Shaping an antibody against a CooT family nickel-binding protein

The target is a CooT family nickel-binding protein from a Candidatus Bathyarchaeota archaeon: MAWGRVMCEFKVYLRDSLSGDRLVAEEIVRVKRRGDKLILSDILGVRKVFNGFIDEVDVSKEHIRILDDPFLAKLAEVLGLYYGYLEGEGKDRLEEAVKELNDAFPRLIGEVKGS

The starting binder is an antibody Fv with heavy and light chains: VH: QVQLTESGPGLVAPSQSLSITCTVSGFSRTSSSVHWVRQPPGKGLEWLVVIKANGETSYNSALKSRLSISKDNSKSQVFLKMNSLQTDDTAMYYCARVSAGVYWGQGTTLTVSS VL: DIELTQSPATLSVTPGDSVSLSCRASQSDEDNLHWYQQKSHESPRLLIKYASTLDSGIPSRFSGSGSGTDFTLSINSVETEDFGMYFCQQANENRLTFGGGTKLEIK

Computed backbone of the complex, before any changes:
């Protein structure tokens, strides 16, 4: 048995609403959000990049589940632009992205947005 | 405990081919990414290639035409091949396994000499 | 391609001295910079990951700092077992890049 501090490494699964969980990365020790990107890295700094959100981190299983679909990808883009706006970036790109998100709602929920 | 052992030919003539095996032992866990890195005598480290846990590979672009990597998961072995050896390929060759830590083998020396 | 420039090439010190080793990256990648030690006739050993996090089992006299392009490995009160080579490392996608190294030697 090796003594000393034990470091976790994660398997990362992508939840697809239609087809279930799919293994998309292994050996992950860091997950970082940068704007609309979710950056997964191993201990050497080798990266894999996704859009979307963390749904669950289960340390006991060493699993991470992420959600990634077209609507959530647009929402992540808006989140990134909003934080950029808070840091002093202009609002034009943010306003455009919010409109695009709003236009996507009928596709997601089956309602016709006010046209 | 995780242990890596490289084995190779030691001495090879120029223009010949190299085949080195990295054997990974320790806990019975799933496959992991393995990198090959070389170090010429008295010099720094040069990355060669990786084979990922899922089998994907990436090569050092300057050496790609001469390198190939493969693995046999049932034997926990990773194989490095390099063609058209020259004297400046003389180096210590290491395999390194990536997981929650980085585990290096002891290295195996390749000397390319006529 | 990333380039990593380490300085000085050689650092001669007496045990008990405190030292700092420099690594400069050609491109900023935040804290994505790692440090290795390699003693004579040994394999590299990971010391510092992500600029400042000590790897398991590494003595607390080692520390790392920096972000962006300028990084420093510091050794507080060098011990005799610390002499050897020190390398920094970054990754770009699946490719690894190592610095040329700093030799820490006894004065």
């Amino acid at each position: 048995m090796a003594w000393g501090r034990v470091m976790c490494e994660f398997k990362v699964y992508l939840r697809d609403s239609l087809s279930g969980d799919r293994l998309v990365a292994e050996e992950i020790v860091r997950v970082k959000r940068r704007g609309d990107k979710l950056i997964l890295s191993d201990i050497l700094g080798v990266r894999k990049v996704f859009n979307g959100f963390i749904d669950e981190v289960d340390v006991s299983k060493e699993h991470i589940r992420i959600l990634d679909d077209p609507f959530l990808a647009k929402l992540a883009e808006v989140l990134g632009l909003y934080y950029g706006y808070l840091e002093g970036e202009g609002k034009d790109r943010l306003e455009e992205a919010v409109k695009e998100l709003n236009d996507a709602f009928p596709r997601l929920i089956g309602e016709v947005k006010g046209s | 405990q995780v242990q890596l052992t490289e084995s190779g030919p030691g001495l090879v003539a120029p223009s010949q081919s190299l085949s080195i095996t990295c054997t990974v032992s320790g806990f019975s866990r799933t496959s992991s990414s393995v990198h090959w890195v070389r170090q010429p005598p008295g010099k720094g480290l040069e990355w060669l290639v990786v084979i990922k846990a899922n089998g994907e590979t990436s090569y050092n672009s300057a050496l790609k035409s001469r390198l190939s990597i493969s693995k046999d998961n049932s034997k926990s072995q990773v194989f490095l091949k390099m063609n058209s050896l020259q004297t400046d390929d003389t180096a210590m060759y290491y395999c390194a396994r990536v997981s929650a830590g980085v585990y290096w083998g002891q290295g195996t020396t390749l000397t390319v000499s006529s | 391609d990333i380039e990593l420039t380490q300085s000085p090439a050689t650092l001669s010190v007496t045990p008990g001295d405190s030292v700092s080793l420099s690594c400069r990256a050609s491109q900023s990648d935040e804290d994505n910079l790692h440090w290795y030690q390699q003693k004579s006739h040994e394999s590299p050993r990971l010391l510092i990951k992500y600029a400042s996090t000590l790897d398991s089992g590494i003595p607390s006299r080692f520390s790392g700092s920096g972000s962006g392009t300028d990084f420093t490995l510091s050794i507080n009160s060098v011990e005799t077992e610390d002499f050897g080579m020190y390398f920094c490392q970054q990754a770009n996608e699946n490719r690894l890049t190592f610095g040329g190294g700093t030799k820490l030697e006894i004065k």

Numbering runs sequentially along each chain, not by an antibody scheme. Binder residues are labelled heavy or light. The structures and binding effects here may be plausible, but all are computed rather than measured.

The site centres on a target loop bearing Ile43 and Leu44, which both antibody chains surround. On one side, the target's basic Arg30, Lys32, Arg34 and Arg47 face acidic residues of light CDR1. On the other, its Met7, Glu9 and Glu27 meet heavy CDR1 and CDR3. Each round is built on and compared with the parent, the best design so far.

Round 1. What happens when heavy valine 98, in CDR3, changes to asparagine? Result: the swap is predicted to destabilize the complex. Valine packs against target Asp42 and Leu44. Asparagine hydrogen bonds to Asp42 and touches Ile43 and Leu44, but heavy Ala100 loses target Met7, and light Leu54 loses its backbone hydrogen bond to target Arg5. The new bond may not repay the cost of burying a polar amide beside hydrophobic side chains.

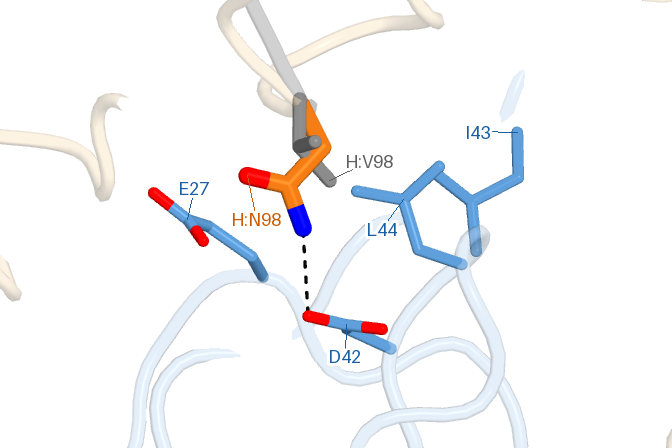
Heavy valine 98 to asparagine, with the old side chain in gray, the new one in orange, and target Glu27, Asp42, Ile43 and Leu44 in blue. Here and below, any dashes link polar atoms that lie close in one sampled model; some don't hold up in repeat predictions, and the text doesn't count them.

Round 2. How does the design fare with light tyrosine 50 to methionine and light glutamate 93 to alanine? Result: it is far less likely to bind, by the model. In the parent, the CDR2 tyrosine lies against target Arg30 and hydrogen bonds to the backbone of Asp42, while the CDR3 glutamate only grazes target Val46 and Arg47. The variant cannot be placed reliably, so its contacts are unknown. Losing the ring and its hydroxyl could matter, but so could losing a negative charge near a basic surface.

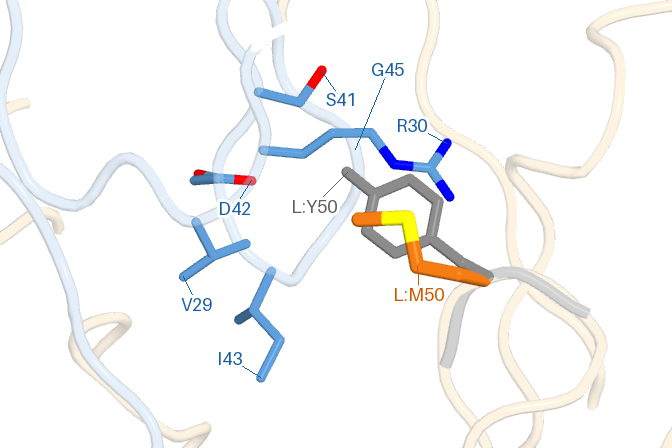
Light tyrosine 50 to methionine, shown with target Arg30, Ser41, Asp42 and their neighbours.

Round 3. What about heavy serine 33 to valine together with heavy serine 99 to proline? Result: the modelled interaction gets much weaker, and no dependable binding geometry emerges. Heavy Ser33, in CDR1, hydrogen bonds to target Glu27 through backbone and side chain, and valine has no hydroxyl to offer. Heavy Ser99 hardly reaches the target, but proline there could distort CDR3. Either swap might be responsible.

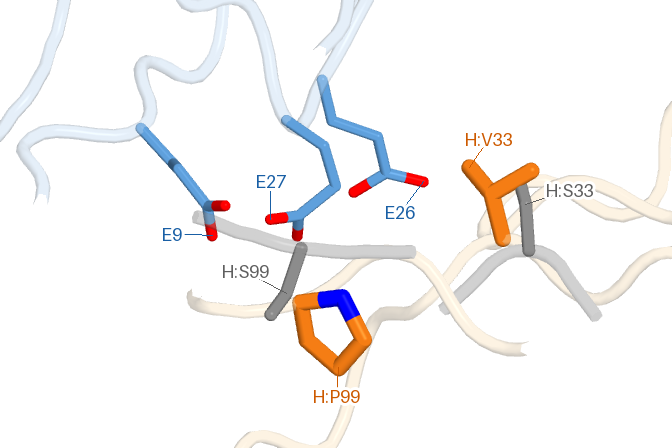
Heavy serine 33 to valine and serine 99 to proline, with target Glu9, Glu26 and Glu27.

Round 4. What does heavy serine 31 to tyrosine do in CDR1? Result: binding becomes less likely, by the model. The serine only skims target Glu26 and Glu27, and the much larger tyrosine does the same. The contacts do not explain the loss.

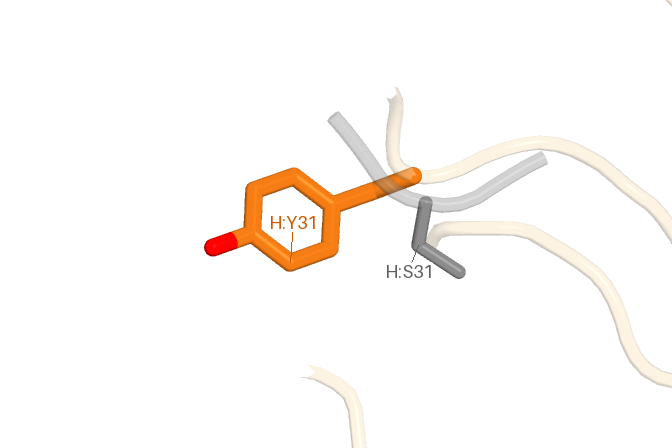
Heavy serine 31 to tyrosine, with no target residue close enough to be drawn.

Round 5. How does light tyrosine 50 to tryptophan play out? Result: this swap is predicted to stabilize the complex, and the design becomes the parent. Tryptophan gives up the hydrogen bond to the backbone of target Asp42, but keeps Arg30 and spreads onto Ser41 and Gly45. Meanwhile, light Lys49 leaves target Ile43, and light Leu54 loses its bond to target Arg5. The broader ring, a good chemical partner for arginine, plausibly covers enough surface to outweigh those losses.

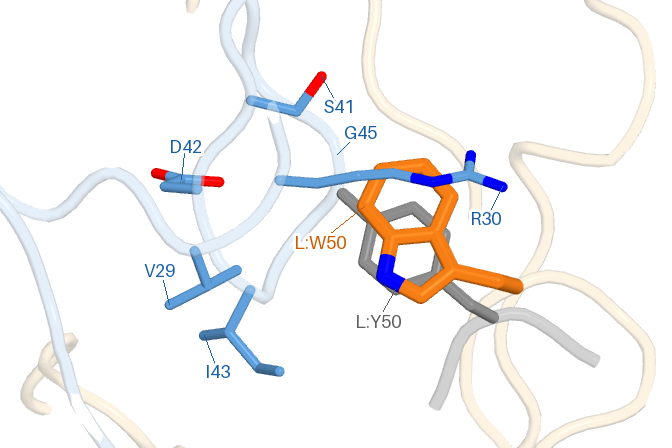
Light tyrosine 50 to tryptophan, beside target Arg30, Ser41, Asp42 and Gly45.

Round 6. What follows from heavy glycine 101 to leucine and light asparagine 94 to tryptophan, each in its chain's CDR3? Result: the pair is predicted to destabilize the complex severely. The glycine brushes target Ile43, whereas leucine finds no lasting contact. The tryptophan, like the asparagine, only grazes target Val46. Heavy Ala100 gains packing on target Glu9 and light Lys49 returns to Ile43, but heavy His35 comes off Leu44. The added bulk may disturb the fit around Leu44, though neither swap can be singled out.

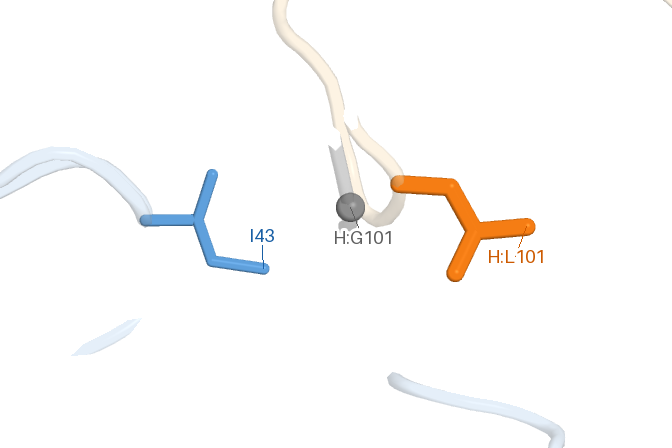
Heavy glycine 101 to leucine, near target Ile43.

Round 7. What is the effect of heavy serine 99 to isoleucine? Result: the modelled interaction is essentially unchanged, so the parent stays. Serine is loosely in reach of target Glu9, Glu27, Val29 and Ile43, and isoleucine of Glu9 alone. Heavy Val98 trades target Asp42 for Glu27, heavy Ala100 loses Met7, and light Asn92 gains a backbone hydrogen bond with Arg47. These shifts appear to cancel out.

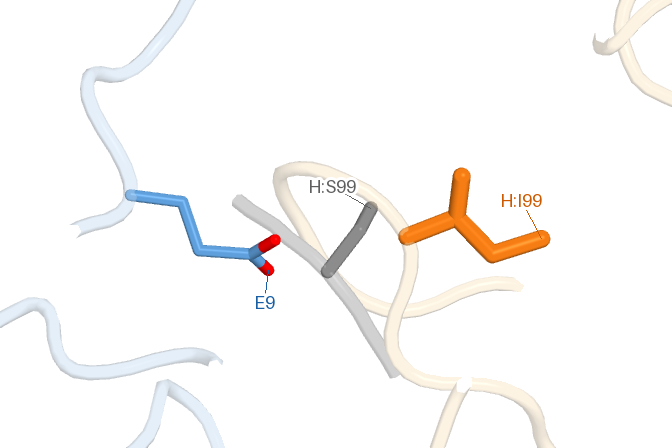
Heavy serine 99 to isoleucine, with target Glu9.

Round 8. Where do light glutamate 30 to glycine and light tryptophan 50 to tyrosine take the design? Result: the modelled interaction gets weaker. The CDR1 glutamate forms salt bridges with target Lys32 and Arg34, which glycine cannot do. Tyrosine restores the bond to the target's Asp42 backbone but gives up Ser41 and Gly45, while light Lys49 regains Ile43. Since tyrosine already trails tryptophan in round 5, the cost of the missing salt bridges cannot be separated out.

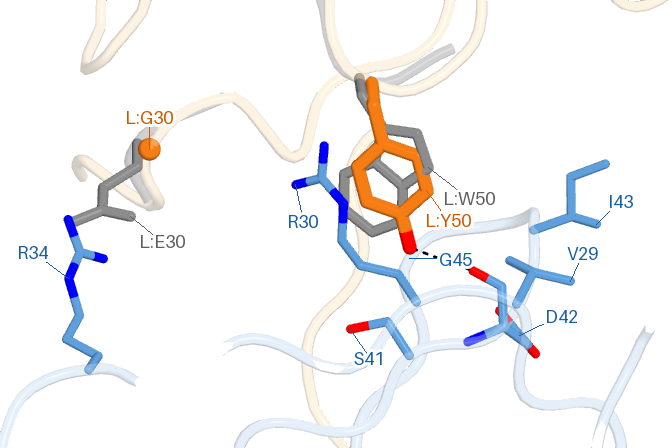
Light glutamate 30 to glycine and tryptophan 50 to tyrosine, with target Arg30, Arg34, Asp42 and nearby residues.

Round 9. And light glutamate 30 to aspartate with light tryptophan 50 to lysine? Result: by the model, this design is much less likely to bind. It settles into no trustworthy arrangement, leaving only chemistry to go on. Aspartate keeps the charge but has less reach toward target Lys32 and Arg34. Lysine replaces the ring lying on target Arg30 with a like charge, so repulsion is a reasonable, if unproven, suspect.

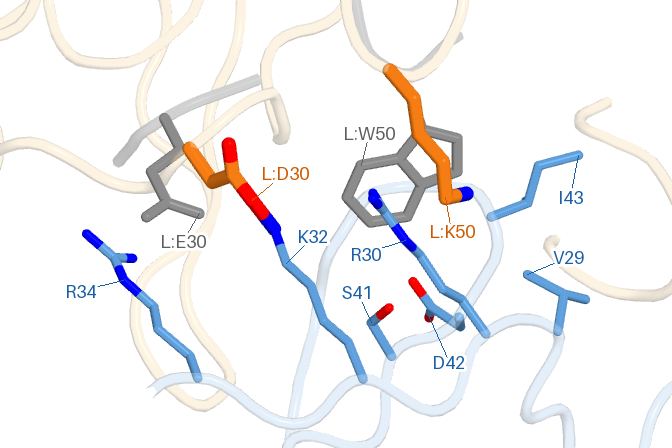
Light glutamate 30 to aspartate and tryptophan 50 to lysine, with target Arg30, Lys32 and Arg34 among the residues drawn.

Round 10. What comes of light tryptophan 50 to tyrosine plus light glutamate 93 to glycine? Result: the combination is predicted to destabilize the complex. Tyrosine keeps target Arg30 and Gly45 and bonds to the Asp42 backbone, but loses Ser41. Light Lys49 again picks up target Ile43. Glycine, like the glutamate before it, scarcely meets target Val46 and Arg47. The smaller ring could account for the drop, though the lost charge may contribute.

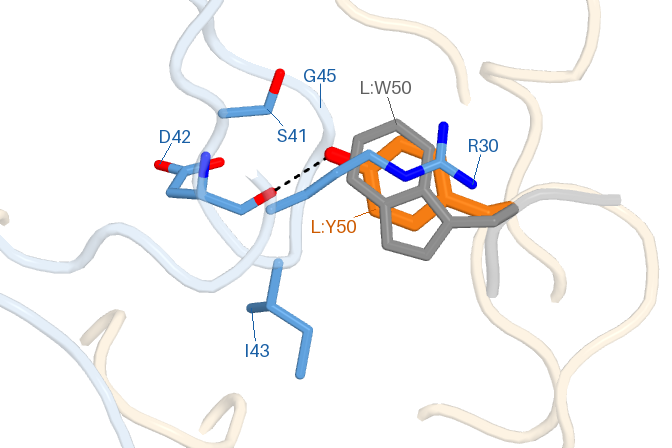
Light tryptophan 50 to tyrosine, with target Arg30, Ser41, Asp42, Ile43 and Gly45.

Round 11. How do heavy valine 102 to proline and light asparagine 32 to lysine affect things? Result: the design is about as likely to bind as the parent, by the model, and is not kept. Proline preserves valine's packing on target Ile43 and Leu44. Lysine drops asparagine's hydrogen bond to the target's Gly45 backbone and puts a positive charge near Arg47. Light His34 also loses its bond to the Leu44 backbone, and heavy Ala100 leaves Met7. Compensation may come from the heavy chain, where Ser32 now bonds to target Glu27, Val98 packs against that residue, and Ser99 bonds to target Glu9.

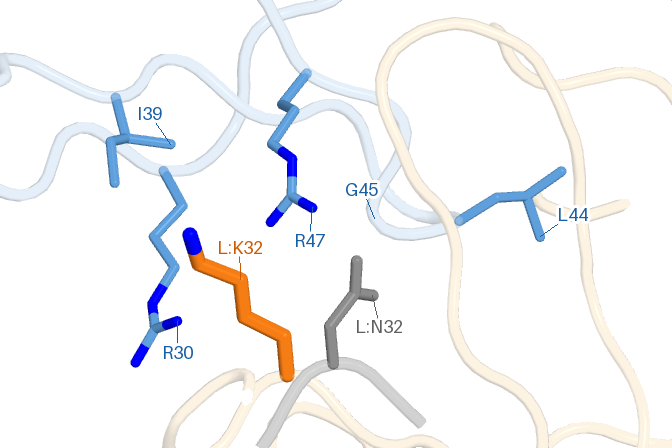
Light asparagine 32 to lysine, with target Gly45, Arg47 and surrounding residues.

Round 12. What happens with heavy glycine 101 to arginine and heavy valine 102 to leucine? Result: the modelled interaction gets stronger, and both swaps pass into the new parent. Where glycine only brushes target Ile43, arginine packs on Met7, with no salt bridge. Leucine keeps valine's hold on Ile43 and Leu44. Heavy Ala100 adds target Cys8, and heavy Val98 adds Glu27. Light His34 moves its hydrogen bond from the Leu44 backbone to that of Ile43, and light Trp50 leaves Ser41 and Gly45. More extensive CDR3 packing probably explains the gain, but the credit belongs to the pair.

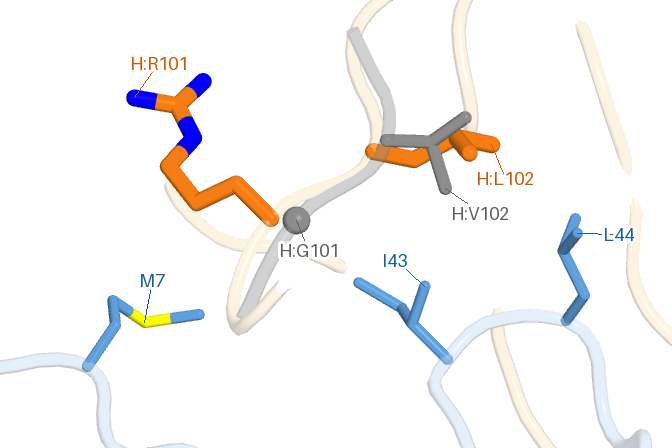
Heavy glycine 101 to arginine and valine 102 to leucine, with target Met7, Ile43 and Leu44.

Round 13. What does heavy serine 99 to threonine bring? Result: predicted stability holds level, and the parent is retained. Both side chains sit at the fringe of target Glu9, Val29 and Ile43. As with isoleucine, the extra carbon seems to find little to grip.

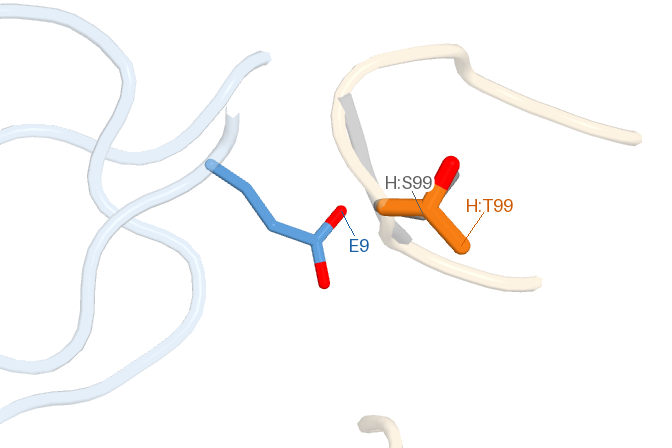
Heavy serine 99 to threonine, near target Glu9.

Round 14. How is heavy serine 33 to asparagine received? Result: the model makes binding less likely. Asparagine rests against target Glu27 without making serine's hydrogen bonds. Heavy Val98 also loses Glu27, and light Lys49 loses target Ile43. Polarity alone seems insufficient here, perhaps because only the short hydroxyl side chain has the geometry to meet that carboxylate.

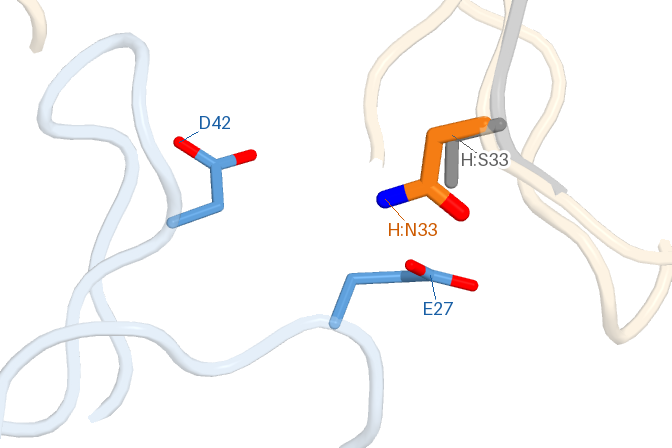
Heavy serine 33 to asparagine, with target Glu27 and Asp42.

Round 15. What about light tryptophan 50 to aspartate? Result: the modelled interaction stays about as strong, and tryptophan remains. In this parent the ring lies on target Val29 and Arg30. Aspartate loses Val29 but packs on Arg30 and forms a salt bridge with it, while light His34 gains hydrogen bonds to the backbone of target Leu44 and Gly45. Charge pairing can apparently stand in for aromatic packing.

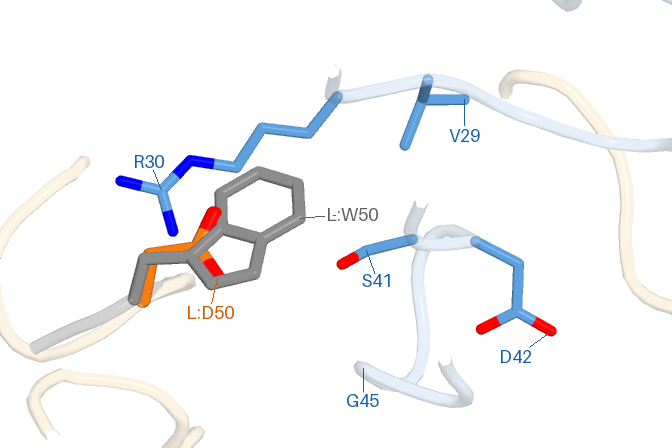
Light tryptophan 50 to aspartate, with target Val29, Arg30, Ser41, Asp42 and Gly45.

Round 16. What do light glutamate 30 to aspartate and light tryptophan 50 to tyrosine do together? Result: no appreciable change in stability is predicted, so neither is carried forward. Aspartate keeps the salt bridge to target Lys32 but loses Arg34. Tyrosine leaves Val29, packs on Arg30, Ser41 and Gly45, and hydrogen bonds to Ser41 and the Asp42 backbone. Light His34 switches back from the target's Ile43 backbone to Leu44. Tryptophan's advantage may therefore depend on its surroundings. Aspartate being tolerated here also points toward lysine as the trouble in round 9, although the parents differ.

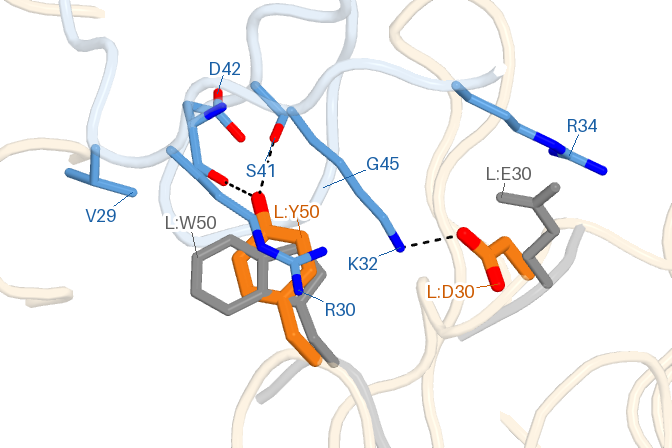
Light glutamate 30 to aspartate and tryptophan 50 to tyrosine, with target Arg30, Lys32, Arg34, Ser41 and neighbouring residues.

Round 17. What is the outcome of heavy serine 32 to glutamine, in CDR1? Result: the predicted likelihood of binding hardly moves, and the parent stands. Serine makes only glancing contact with target Glu27, and the longer glutamine does no more.

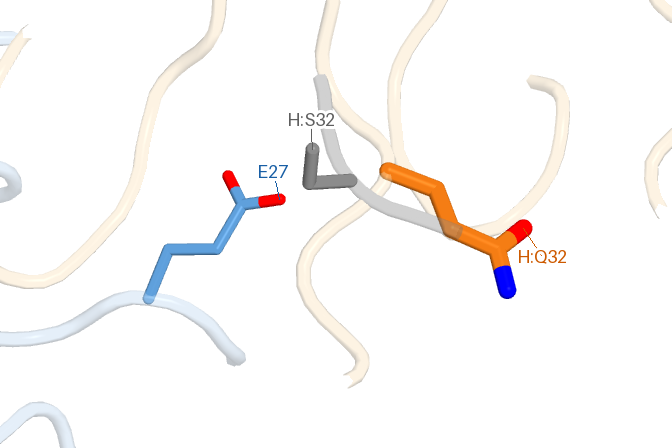
Heavy serine 32 to glutamine, beside target Glu27.

The best design overall comes from round 12 and carries light Trp50, heavy Arg101 and heavy Leu102. It is far more likely to bind than the start, by the model, although confidence in its interface is only moderate.

Its sequences are: VH: QVQLTESGPGLVAPSQSLSITCTVSGFSRTSSSVHWVRQPPGKGLEWLVVIKANGETSYNSALKSRLSISKDNSKSQVFLKMNSLQTDDTAMYYCARVSARLYWGQGTTLTVSS VL: DIELTQSPATLSVTPGDSVSLSCRASQSDEDNLHWYQQKSHESPRLLIKWASTLDSGIPSRFSGSGSGTDFTLSINSVETEDFGMYFCQQANENRLTFGGGTKLEIK

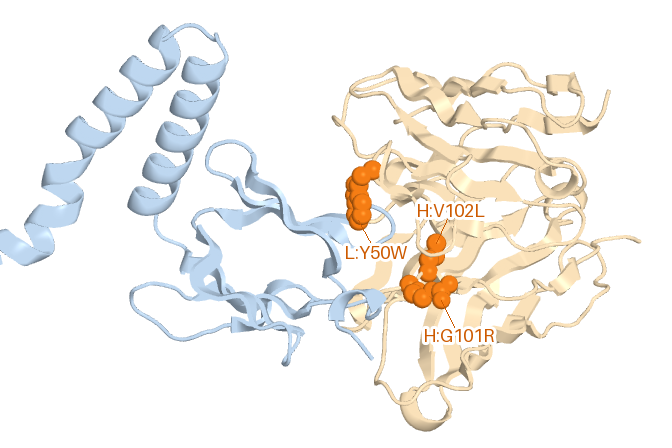
The whole final complex, with the target in pale blue, the binder in pale orange and the side chains that differ from the start as orange spheres.

So what does this target want? The predictions favor a snug, largely hydrophobic enclosure for its Ile43 and Leu44, built from heavy His35, Val98 and Leu102 and light Leu46 and Leu96. Light Asn32, His34 and Gln89 supply hydrogen bonds to that loop's backbone. Heavy Arg101, favored in combination with Leu102, joins heavy Ala100 in covering target Met7, and target Glu27 is best served by a serine at heavy 33.

For the basic patch, the predictions favor keeping light Asp29, Glu30 and Asp31 acidic and facing target Arg30 with an aromatic ring or a carboxylate at light 50. They argue against asparagine at heavy 33 or 98 and tyrosine at heavy 31, and show little to gain from the swaps tried at heavy 32 and 99. Lysine or methionine at light 50, valine at heavy 33, proline at heavy 99, leucine at heavy 101 and tryptophan at light 94 all warrant caution, though each is seen only within a pair that sharply weakens the modelled interaction.